# Fitting a minibinder to an alanine-rich helical surface

How does a binder grip a surface that offers little more than methyl groups? That was the problem posed by a site on a YCII-related domain-containing protein from Micrococcales, where the helices display mostly alanines alongside leucines, glutamines and an arginine.

The target sequence, possibly one domain of the protein: MSDKYLILIIEPTWDPNNVPEGGLEEAGRAHGAFSAAVAAAGAKILGGEALQGPTSAVGIVPATDGKPAVFTNGPLAETTEVVSGYYLIETETLDQAKQLAALCPTSDRLELHPIWDMAGM

The starting 90-residue minibinder: SKNRKNLSKKEREKLEKKEILLAAVENLLKNIKSGPEEILKELIKGLEKVSQKEIGISLRELVDEVEENLEGEAEKYKEAFEKIREILNQ

Predicted starting complex, target first:
């Protein structure tokens, strides 16, 4: 019996264009260490990606009656937190998912979201 | 002071795996918390198997090396080191 969980990595700022010297190598080791811990626990990483910084994000308010869609980009003036990356993991229990997620690298915090099993319904 | 330039491809890959496992042990030590001990034991047992299989080094040796690398900072994690070593002795 196993379930899927989404880990959101939430950080105040992250700019891959302003990373201090050696910082990308350190981040790579930290994420490698997380991957190793998940595998060592008998769980799986099903996916994961680092997102570009918030200046590359596009906000979208879809079109409504009589109003066109609105697109924004650049700094998100009303938020100080962004999703900088994610992992999709598969574990046997929520307790295992929580303990493994706590090992995920972040400069601020994380969110763990159980994933609804639509295929099993 | 290590001579990385003189390492073969296999030796470099093994060193990289070791560095990742050292980081995993350090991360565990810094984030070890009161939680279900059985989950922690399973993780530690898994890391021991991976370390032995991938680099031929016991997890105990990796824990000792992390402690050396942390130097004076290791004191901040004294209880975490004791807990991991206790589990490894079971």
């Amino acid at each position: 019996m196993s379930d899927k969980y989404l880990i959101l990595i939430i950080e105040p700022t992250w700019d891959p264009n302003n990373v201090p010297e050696g910082g990308l190598e350190e981040a790579g080791r930290a994420h490698g260490a997380f991957s190793a811990a998940v595998a060592a626990a008998g769980a799986k990483i099903l996916g994961g990606e680092a997102l570009q910084g918030p200046t590359s994000a596009v906000g979208i308010v879809p079109a409504t009656d009589g109003k066109p869609a609105v697109f924004t980009n650049g700094p998100l003036a009303e938020t100080t937190e962004v999703v900088s990356g994610y992992y999709l993991i598969e574990t046997e229990t929520l307790d295992q998912a929580k303990q493994l997620a706590a090992l995920c690298p972040t400069s601020d915090r994380l969110e763990l979201h159980p994933i609804w099993d639509m295929a099993g319904m | 002071s290590k001579n990385r330039k003189n390492l073969s491809k296999k030796e470099r890959e093994k060193l990289e795996k070791k560095e990742i496992l050292l980081a995993a042990v350090e991360n565990l030590l810094k984030n070890i918390k009161s939680g279900p001990e059985e989950i922690l034991k399973e993780l530690i047992k898994g890391l021991e198997k991976v370390s032995q299989k991938e680099i031929g080094i016991s997890l105990r040796e990796l824990v000792d090396e992390v402690e050396e690398n942390l130097e004076g900072e290791a004191e901040k994690y004294k209880e975490a080191f004791e807990k991991i070593r206790e589990i490894l002795n079971q």

All structures and outcomes here came from computational predictions assessed at the interface, not from measurements. Each trial changed the template, meaning the best binder so far. Residues belong to the binder unless labelled as the target's.

Initially, Ile20 and Ala24 in helix 1 met target Gly32 and Ala33, while Asn27 and Asn31 reached target Leu103. In helix 2, Ile39 lay against target Asp95, Gln96 and Gln99, and Leu43, Leu47 and Val50 together covered target Ala37, Ala40 and Ala41.

## Trial 1: Glu19 and Asn27

Tryptophan went in place of Glu19, which grazed target Arg29, and threonine in place of Asn27, which hydrogen-bonded to the backbone of target Leu103. The variant scored below the template, with no reliable binding pose. Threonine may have been too short for that bond, and removing a negative charge near arginine may also have mattered.

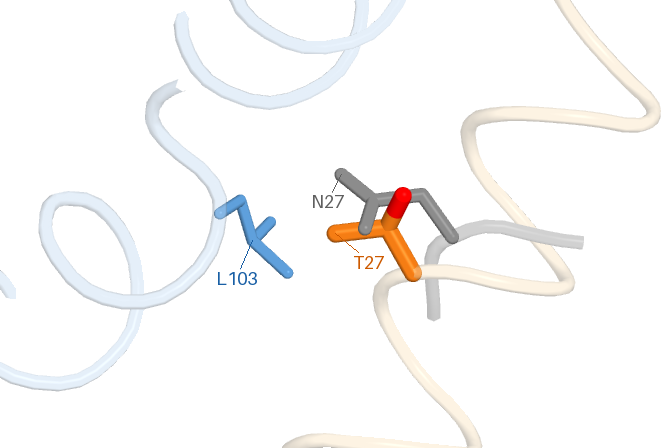
Threonine in place of Asn27 near target Leu103, with the old side chain gray, the new one orange and the target's residues blue. Each close-up shows one of several predicted models, with close polar atoms joined by dashes; only those that persist from model to model count as bonds in the text.

## Trial 2: Leu43 and Gly46

This trial put isoleucine in place of Leu43, which rested on target Ala37 and Ala41, and arginine in place of Gly46, which skimmed target Ala40. Predicted affinity decreased sharply, and the binder could not be placed confidently. Either isoleucine's branching or arginine's bulk could have held the helices apart.

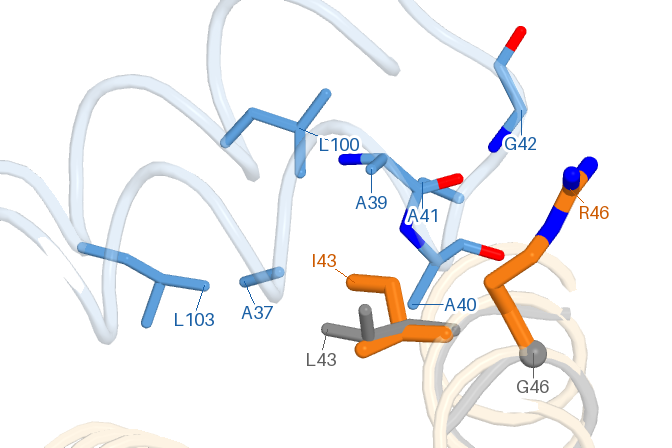
Ile43 and Arg46 overlaid on the template's pose, near target Ala37, Ala40 and Ala41.

## Trial 3: Ile20 and Leu43

The swaps were valine in place of Ile20, which touched target Gly32, and phenylalanine in place of Leu43, over target Ala37 and Ala41. The calculation strongly disfavored the pair and left the docking uncertain. Valine may have fallen short of the glycine, or the ring may have crowded the alanines.

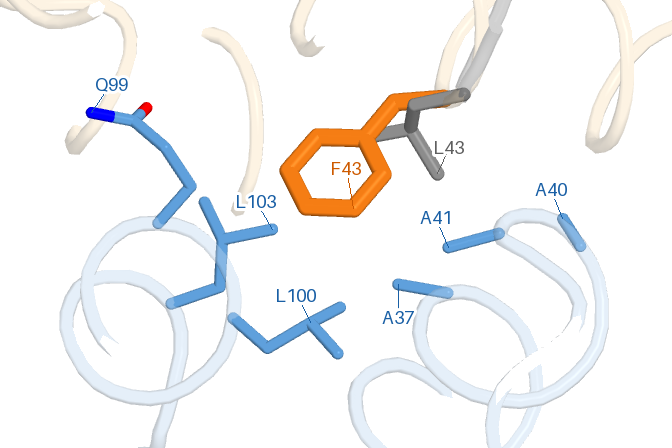
Phenylalanine in place of Leu43, near target Ala37, Ala41 and Leu100.

## Trial 4: Ala23

Glycine went in place of Ala23, a helix 1 residue in light contact with target Arg29 and Ala33. The predicted loss was large, and no dependable pose emerged. Glycine removes a methyl group and makes a helix more flexible, so both packing and helix stability probably suffered.

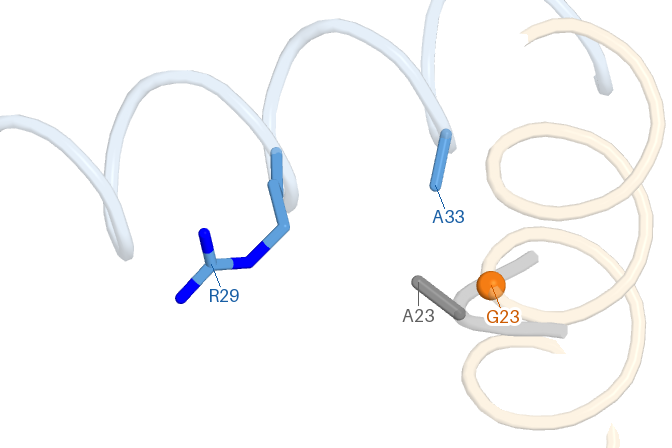
Glycine in place of Ala23, beside target Arg29 and Ala33.

## Trial 5: Lys17, Lys53 and Phe81

This variant had leucine in place of Lys17 (helix 1), glutamate in place of Lys53 (helix 2) and leucine in place of Phe81 (helix 4). None of the old residues touched the target consistently. It scored far below the template and lacked a trustworthy pose. The contacts did not explain this, though altered folding or charge might.

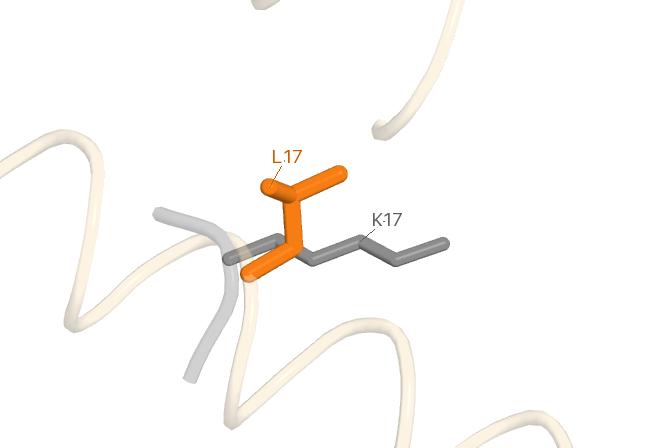
Leucine in place of Lys17, with no target residue near enough to draw.

## Trial 6: Gly35

Histidine went in place of Gly35, a loop residue that brushed target Gln99. Predicted affinity decreased greatly, leaving the binder's position unresolved. Glycine allows backbone angles that other residues resist, and the turn into helix 2 may have needed them.

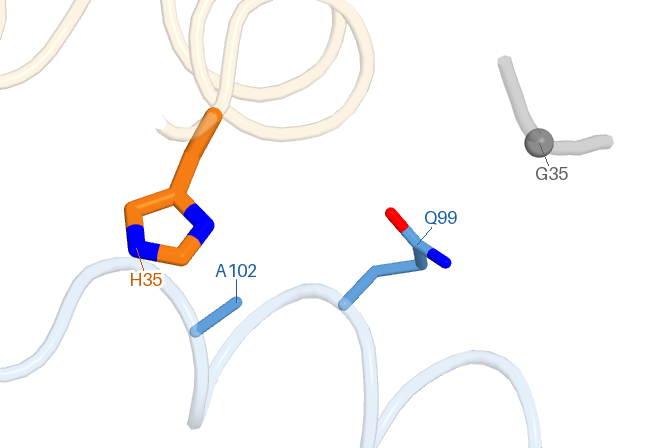
His35 overlaid on the template's pose, near target Gln99 and Ala102.

## Trial 7: Ala24 and Gly46

Tryptophan was tried in place of Ala24, which sat against target Ala33, with phenylalanine in place of Gly46, at the edge of target Ala40. The result was a large predicted loss without a credible pose. Small residues let helices approach closely, so either ring could have acted as a wedge.

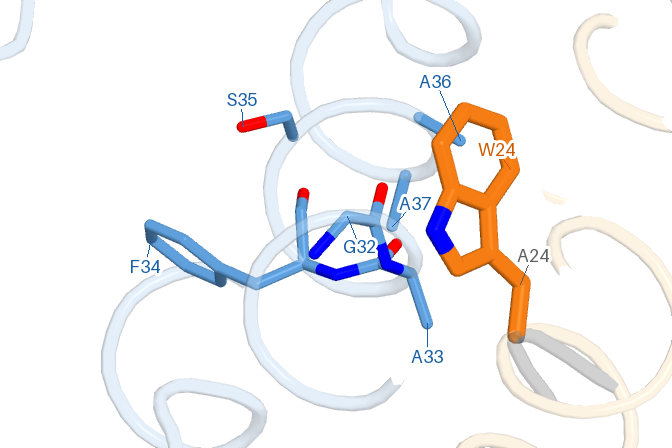
Trp24 overlaid on the template's pose, near target Ala33, Ala36 and Ala37.

## Trial 8: Ala23

Isoleucine went in place of Ala23, which only just reached target Arg29 and Ala33. This scored far above the template and was carried forward.

Ile23 packed against both target residues and Ile20 gained contact with target Ala33, although Asn27 lost its hydrogen bond to target Leu103. The larger side chain probably filled a gap beside the alanine and the arginine's hydrocarbon stem, consistent with glycine's opposite effect.

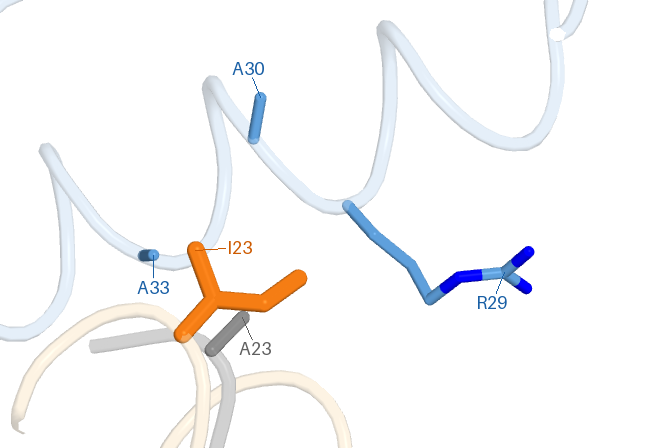
Isoleucine in place of Ala23, beside target Arg29, Ala30 and Ala33.

## Trial 9: Ile23 and Leu47

Next came glutamine in place of Ile23, which covered target Arg29 and Ala33, and tryptophan in place of Leu47, which contacted target Ala40. The pair was heavily disfavored by the calculation, with no clear docking. A polar amide may have suited the patch poorly, or tryptophan may have been too large.

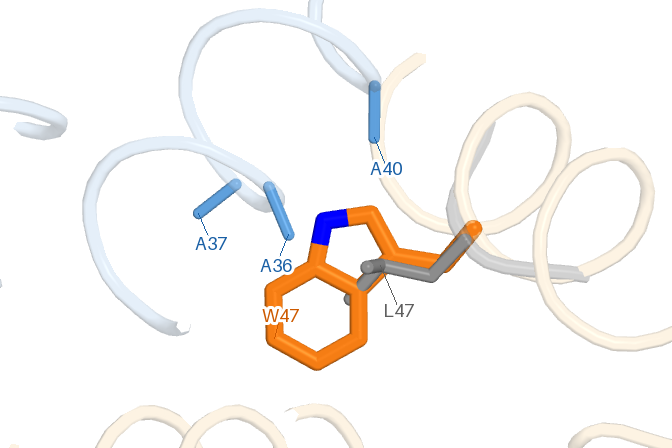
Trp47 overlaid on the template's pose, near target Ala36, Ala37 and Ala40.

## Trial 10: Gly35, Leu43 and Gly46

Asparagine went in place of both Gly35, near target Gln99, and Leu43, on target Ala37 and Ala41, with methionine in place of Gly46, near target Ala40. Predicted affinity decreased steeply, and new contacts could not be assigned. Losing leucine's nonpolar surface was one plausible cause, but either glycine swap could have contributed.

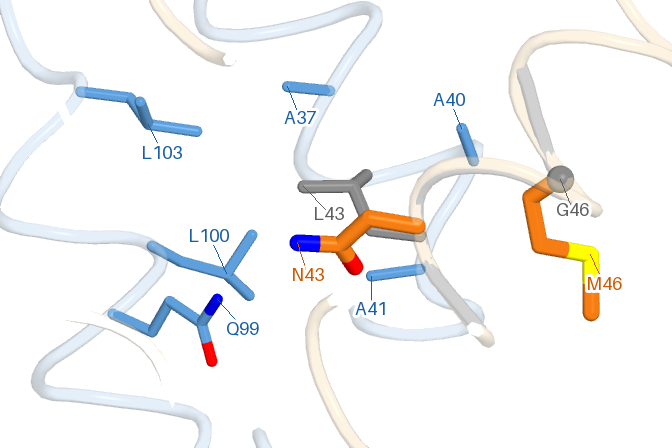
Asn43 and Met46 overlaid on the template's pose, near target Ala37, Ala40 and Ala41.

## Trial 11: Ile20, Leu43 and Gly46

Leucine went in place of Ile20, which now spanned target Arg29, Gly32 and Ala33. With it came histidine in place of Leu43 and valine in place of Gly46, which together faced target Ala37, Ala40 and Ala41. The variant scored far below the template and had no convincing pose. Histidine's polarity or the other shape changes may have spoiled a close fit.

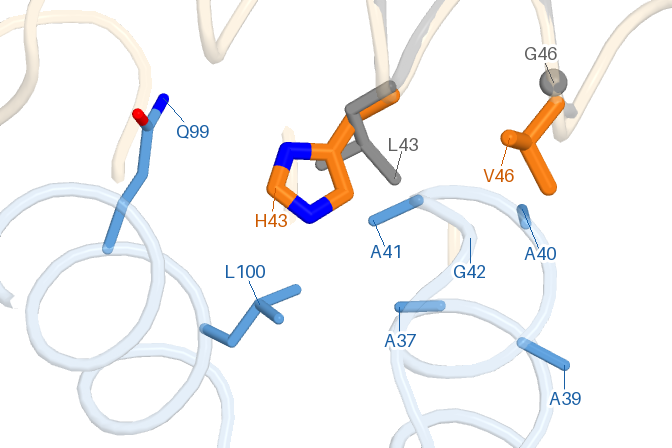
His43 and Val46 overlaid on the template's pose, near target Ala37, Ala40 and Ala41.

## Trial 12: Leu28, Asn31 and Gly46

This trial put methionine in place of Leu28, which grazed target Leu103, phenylalanine in place of Asn31, which leaned on that leucine, and tryptophan in place of Gly46, near target Ala40. A large predicted loss followed, with the pose in doubt. Extra hydrophobic surface presumably could not help without room to hold it.

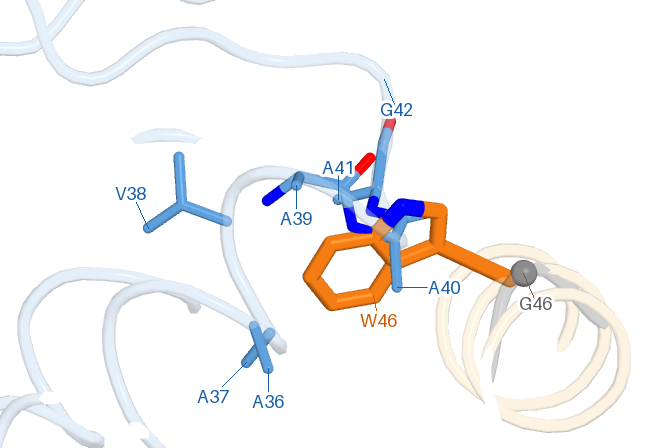
Trp46 overlaid on the template's pose, along target Ala36 to Gly42.

## Trial 13: Leu28 and Val50

The swaps were isoleucine in place of Leu28, lightly touching target Leu103, and lysine in place of Val50, resting on target Ala40. Predicted affinity increased, and both entered the template.

Ile28 settled against target Leu103, while Lys50 contacted target Ala36, probably through its methylene chain. Either contact could have accounted for the predicted gain.

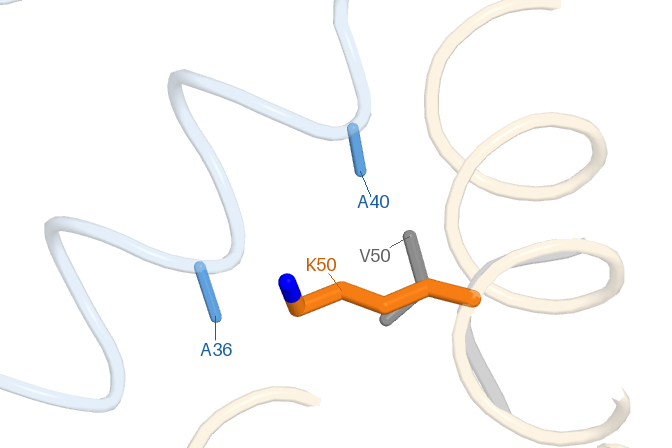
Lysine in place of Val50, near target Ala36 and Ala40.

## Trial 14: Ile23 and Leu47

Tryptophan went in place of Ile23, on target Arg29 and Ala33, and serine in place of Leu47, on target Ala40. The calculation strongly disfavored this variant and gave no reliable arrangement. Tryptophan may have overfilled isoleucine's space, while serine likely gave up nonpolar contact.

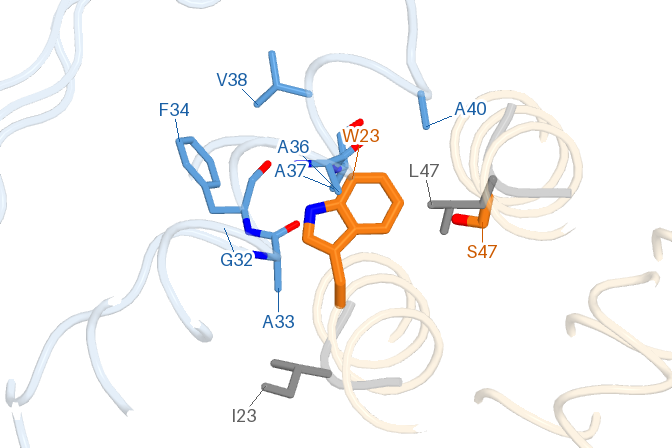
Trp23 and Ser47 overlaid on the template's pose, near target Ala33, Ala36 and Ala40.

## Trial 15: Pro36 and Gly46

Serine was tried in place of Pro36, a loop residue against target Asp95, with phenylalanine in place of Gly46, beside target Ala40. The pair scored far below the template, and its docking was unclear. A looser loop or crowding at position 46 could have been responsible.

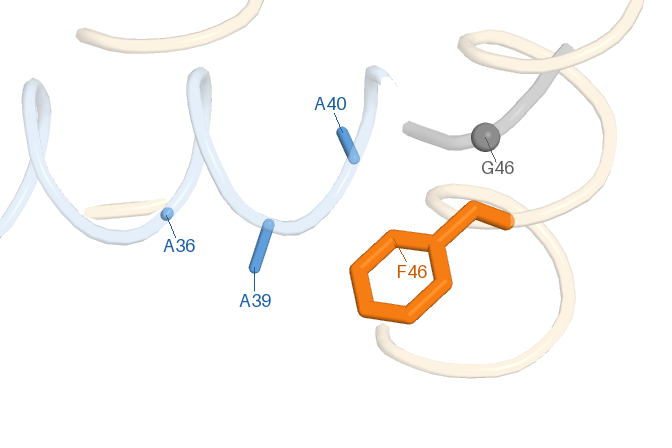
Phenylalanine in place of Gly46, near target Ala36, Ala39 and Ala40.

## Trial 16: Ala24, Leu43 and Gly46

This variant had glutamate in place of Ala24, valine in place of Leu43 and aspartate in place of Gly46. Ala24 had touched target Ala33, Leu43 had covered target Ala37, Ala40 and Ala41, and Gly46 had skimmed target Ala40. The predicted loss was large, with no dependable pose. Burying carboxylates against methyl groups was probably costly, and valine had less reach than leucine.

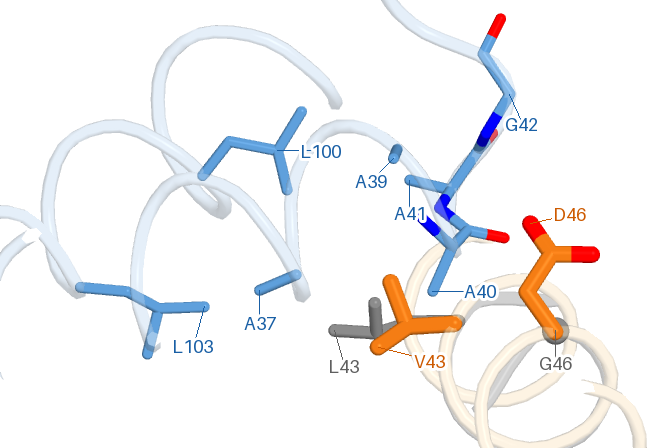
Val43 and Asp46 overlaid on the template's pose, near target Ala37, Ala40 and Ala41.

## Trial 17: Ile39, Leu40 and Lys50

Phenylalanine went in place of both Ile39, which contacted target Asp95, Gln96 and Gln99, and Leu40, which brushed target Gln99. Isoleucine went in place of Lys50, on target Ala36. The combination was favored by the calculation and became the template.

Phe39 reached target Gln96, Gln99, Leu100 and Leu103, Ile50 covered target Ala39 and Ala40, and Phe40 remained peripheral. Glu16 gained contact with target Arg29 and Leu47 with target Ala36, while Pro36 shifted from target Asp95 to Gln99. Ile28 lost its packing against target Leu103, as did Leu43 against target Ala40. Broader nonpolar coverage was a likely explanation, though no swap was isolated.

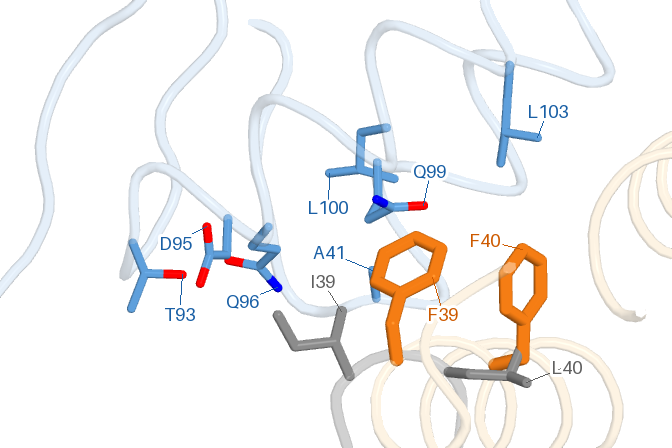
Phenylalanines in place of Ile39 and Leu40, near target Gln96, Gln99, Leu100 and Leu103.

## Trial 18: Phe39 and Glu42

Tyrosine went in place of Phe39, which lay across target Gln96, Gln99, Leu100 and Leu103, and phenylalanine in place of Glu42, which grazed target Ala40. Predicted affinity decreased.

Tyr39 kept only target Gln99 and Leu100, although Phe42 met target Ala41 and Leu43 gained packing against target Ala40 and Ala41. The hydroxyl may have displaced the ring, but the swap at position 42 could also have been responsible.

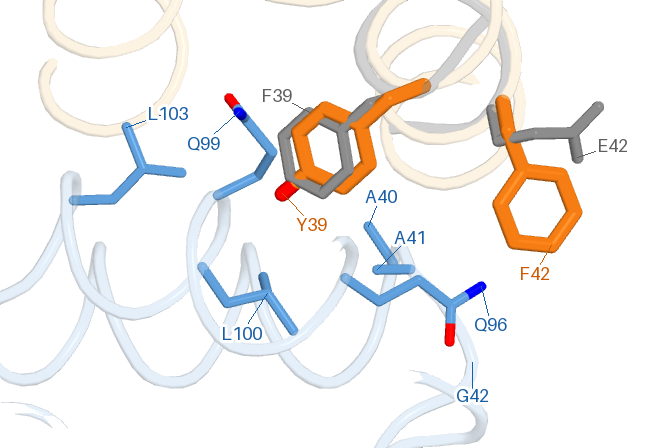
Tyrosine in place of Phe39 and phenylalanine in place of Glu42, near target Ala41, Gln99 and Leu100.

## Trial 19: Phe39 and Ile50

The swaps were tryptophan in place of Phe39, on the same glutamine and leucine patch, and phenylalanine in place of Ile50, on target Ala39 and Ala40. The variant scored far below the template.

Trp39 retained target Gln96, Gln99 and Leu100 but missed target Leu103, and Phe50 made no consistent contact. Leu43 gained target Ala40 while Leu47 lost target Ala36. One or both larger side chains probably disturbed the seating of helix 2.

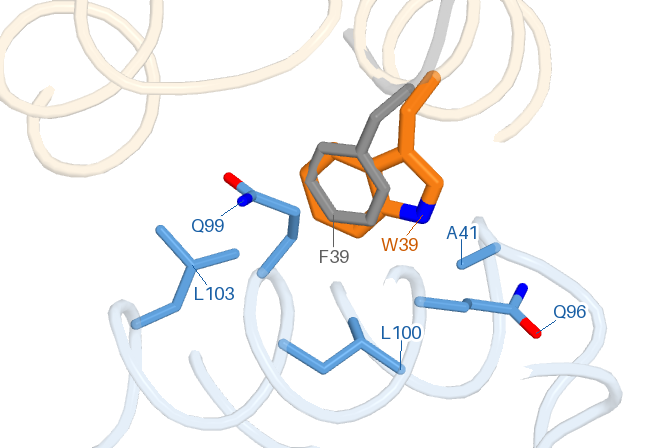
Tryptophan in place of Phe39, near target Gln96, Gln99, Leu100 and Leu103.

## What the predictions favor at this site

The best design was the variant from trial 17: SKNRKNLSKKEREKLEKKEILLIAVENILKNIKSGPEEFFKELIKGLEKISQKEIGISLRELVDEVEENLEGEAEKYKEAFEKIREILNQ

It carried Ile23, Ile28, Phe39, Phe40 and Ile50, scored far above the start and had a confidently predicted interface.

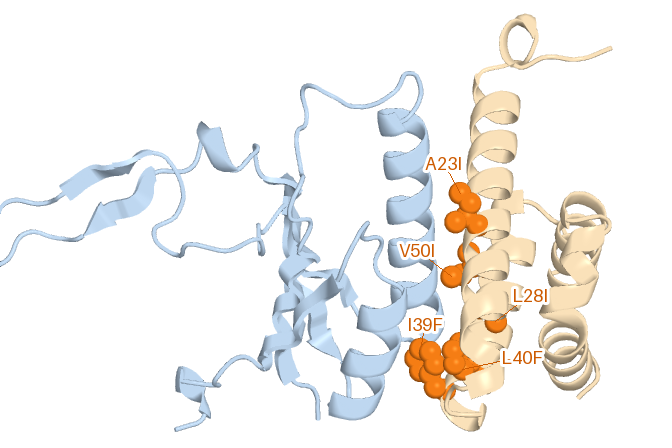
The final complex, with the target pale blue, the binder pale orange and side chains that differ from the start as orange spheres.

The predictions favor closely fitted aliphatic side chains over the target's alanines. On helix 1, that means Ile20, Ile23 and a small Ala24 around target Arg29, Gly32 and Ala33. The evidence was cleanest at position 23, where single swaps ranked isoleucine above alanine above glycine. On helix 2, it means Leu43, Leu47 and Ile50 across target Ala36, Ala37, Ala39 and Ala40, although position 50 also accommodated lysine.

The favored aromatic contact is Phe39, on the target's glutamine and leucine patch, flanked by Pro36 on target Gln99 and Asn31 on target Leu103. Negative charge fits beside target Arg29, which formed modelled salt bridges with Glu16 and Glu19, though the binder's Arg4 lay close enough to repel it.

The predictions argue for keeping the loop's Gly35 and for avoiding polar or bulky replacements at positions 23, 24, 43 and 47, as well as rings larger than phenylalanine at 39. Every variant that replaced Leu43 or Gly46 showed a large predicted loss. Most of these warnings rest on combined swaps, but together they favor keeping the face over the alanines nonpolar and compact enough for the helices to meet.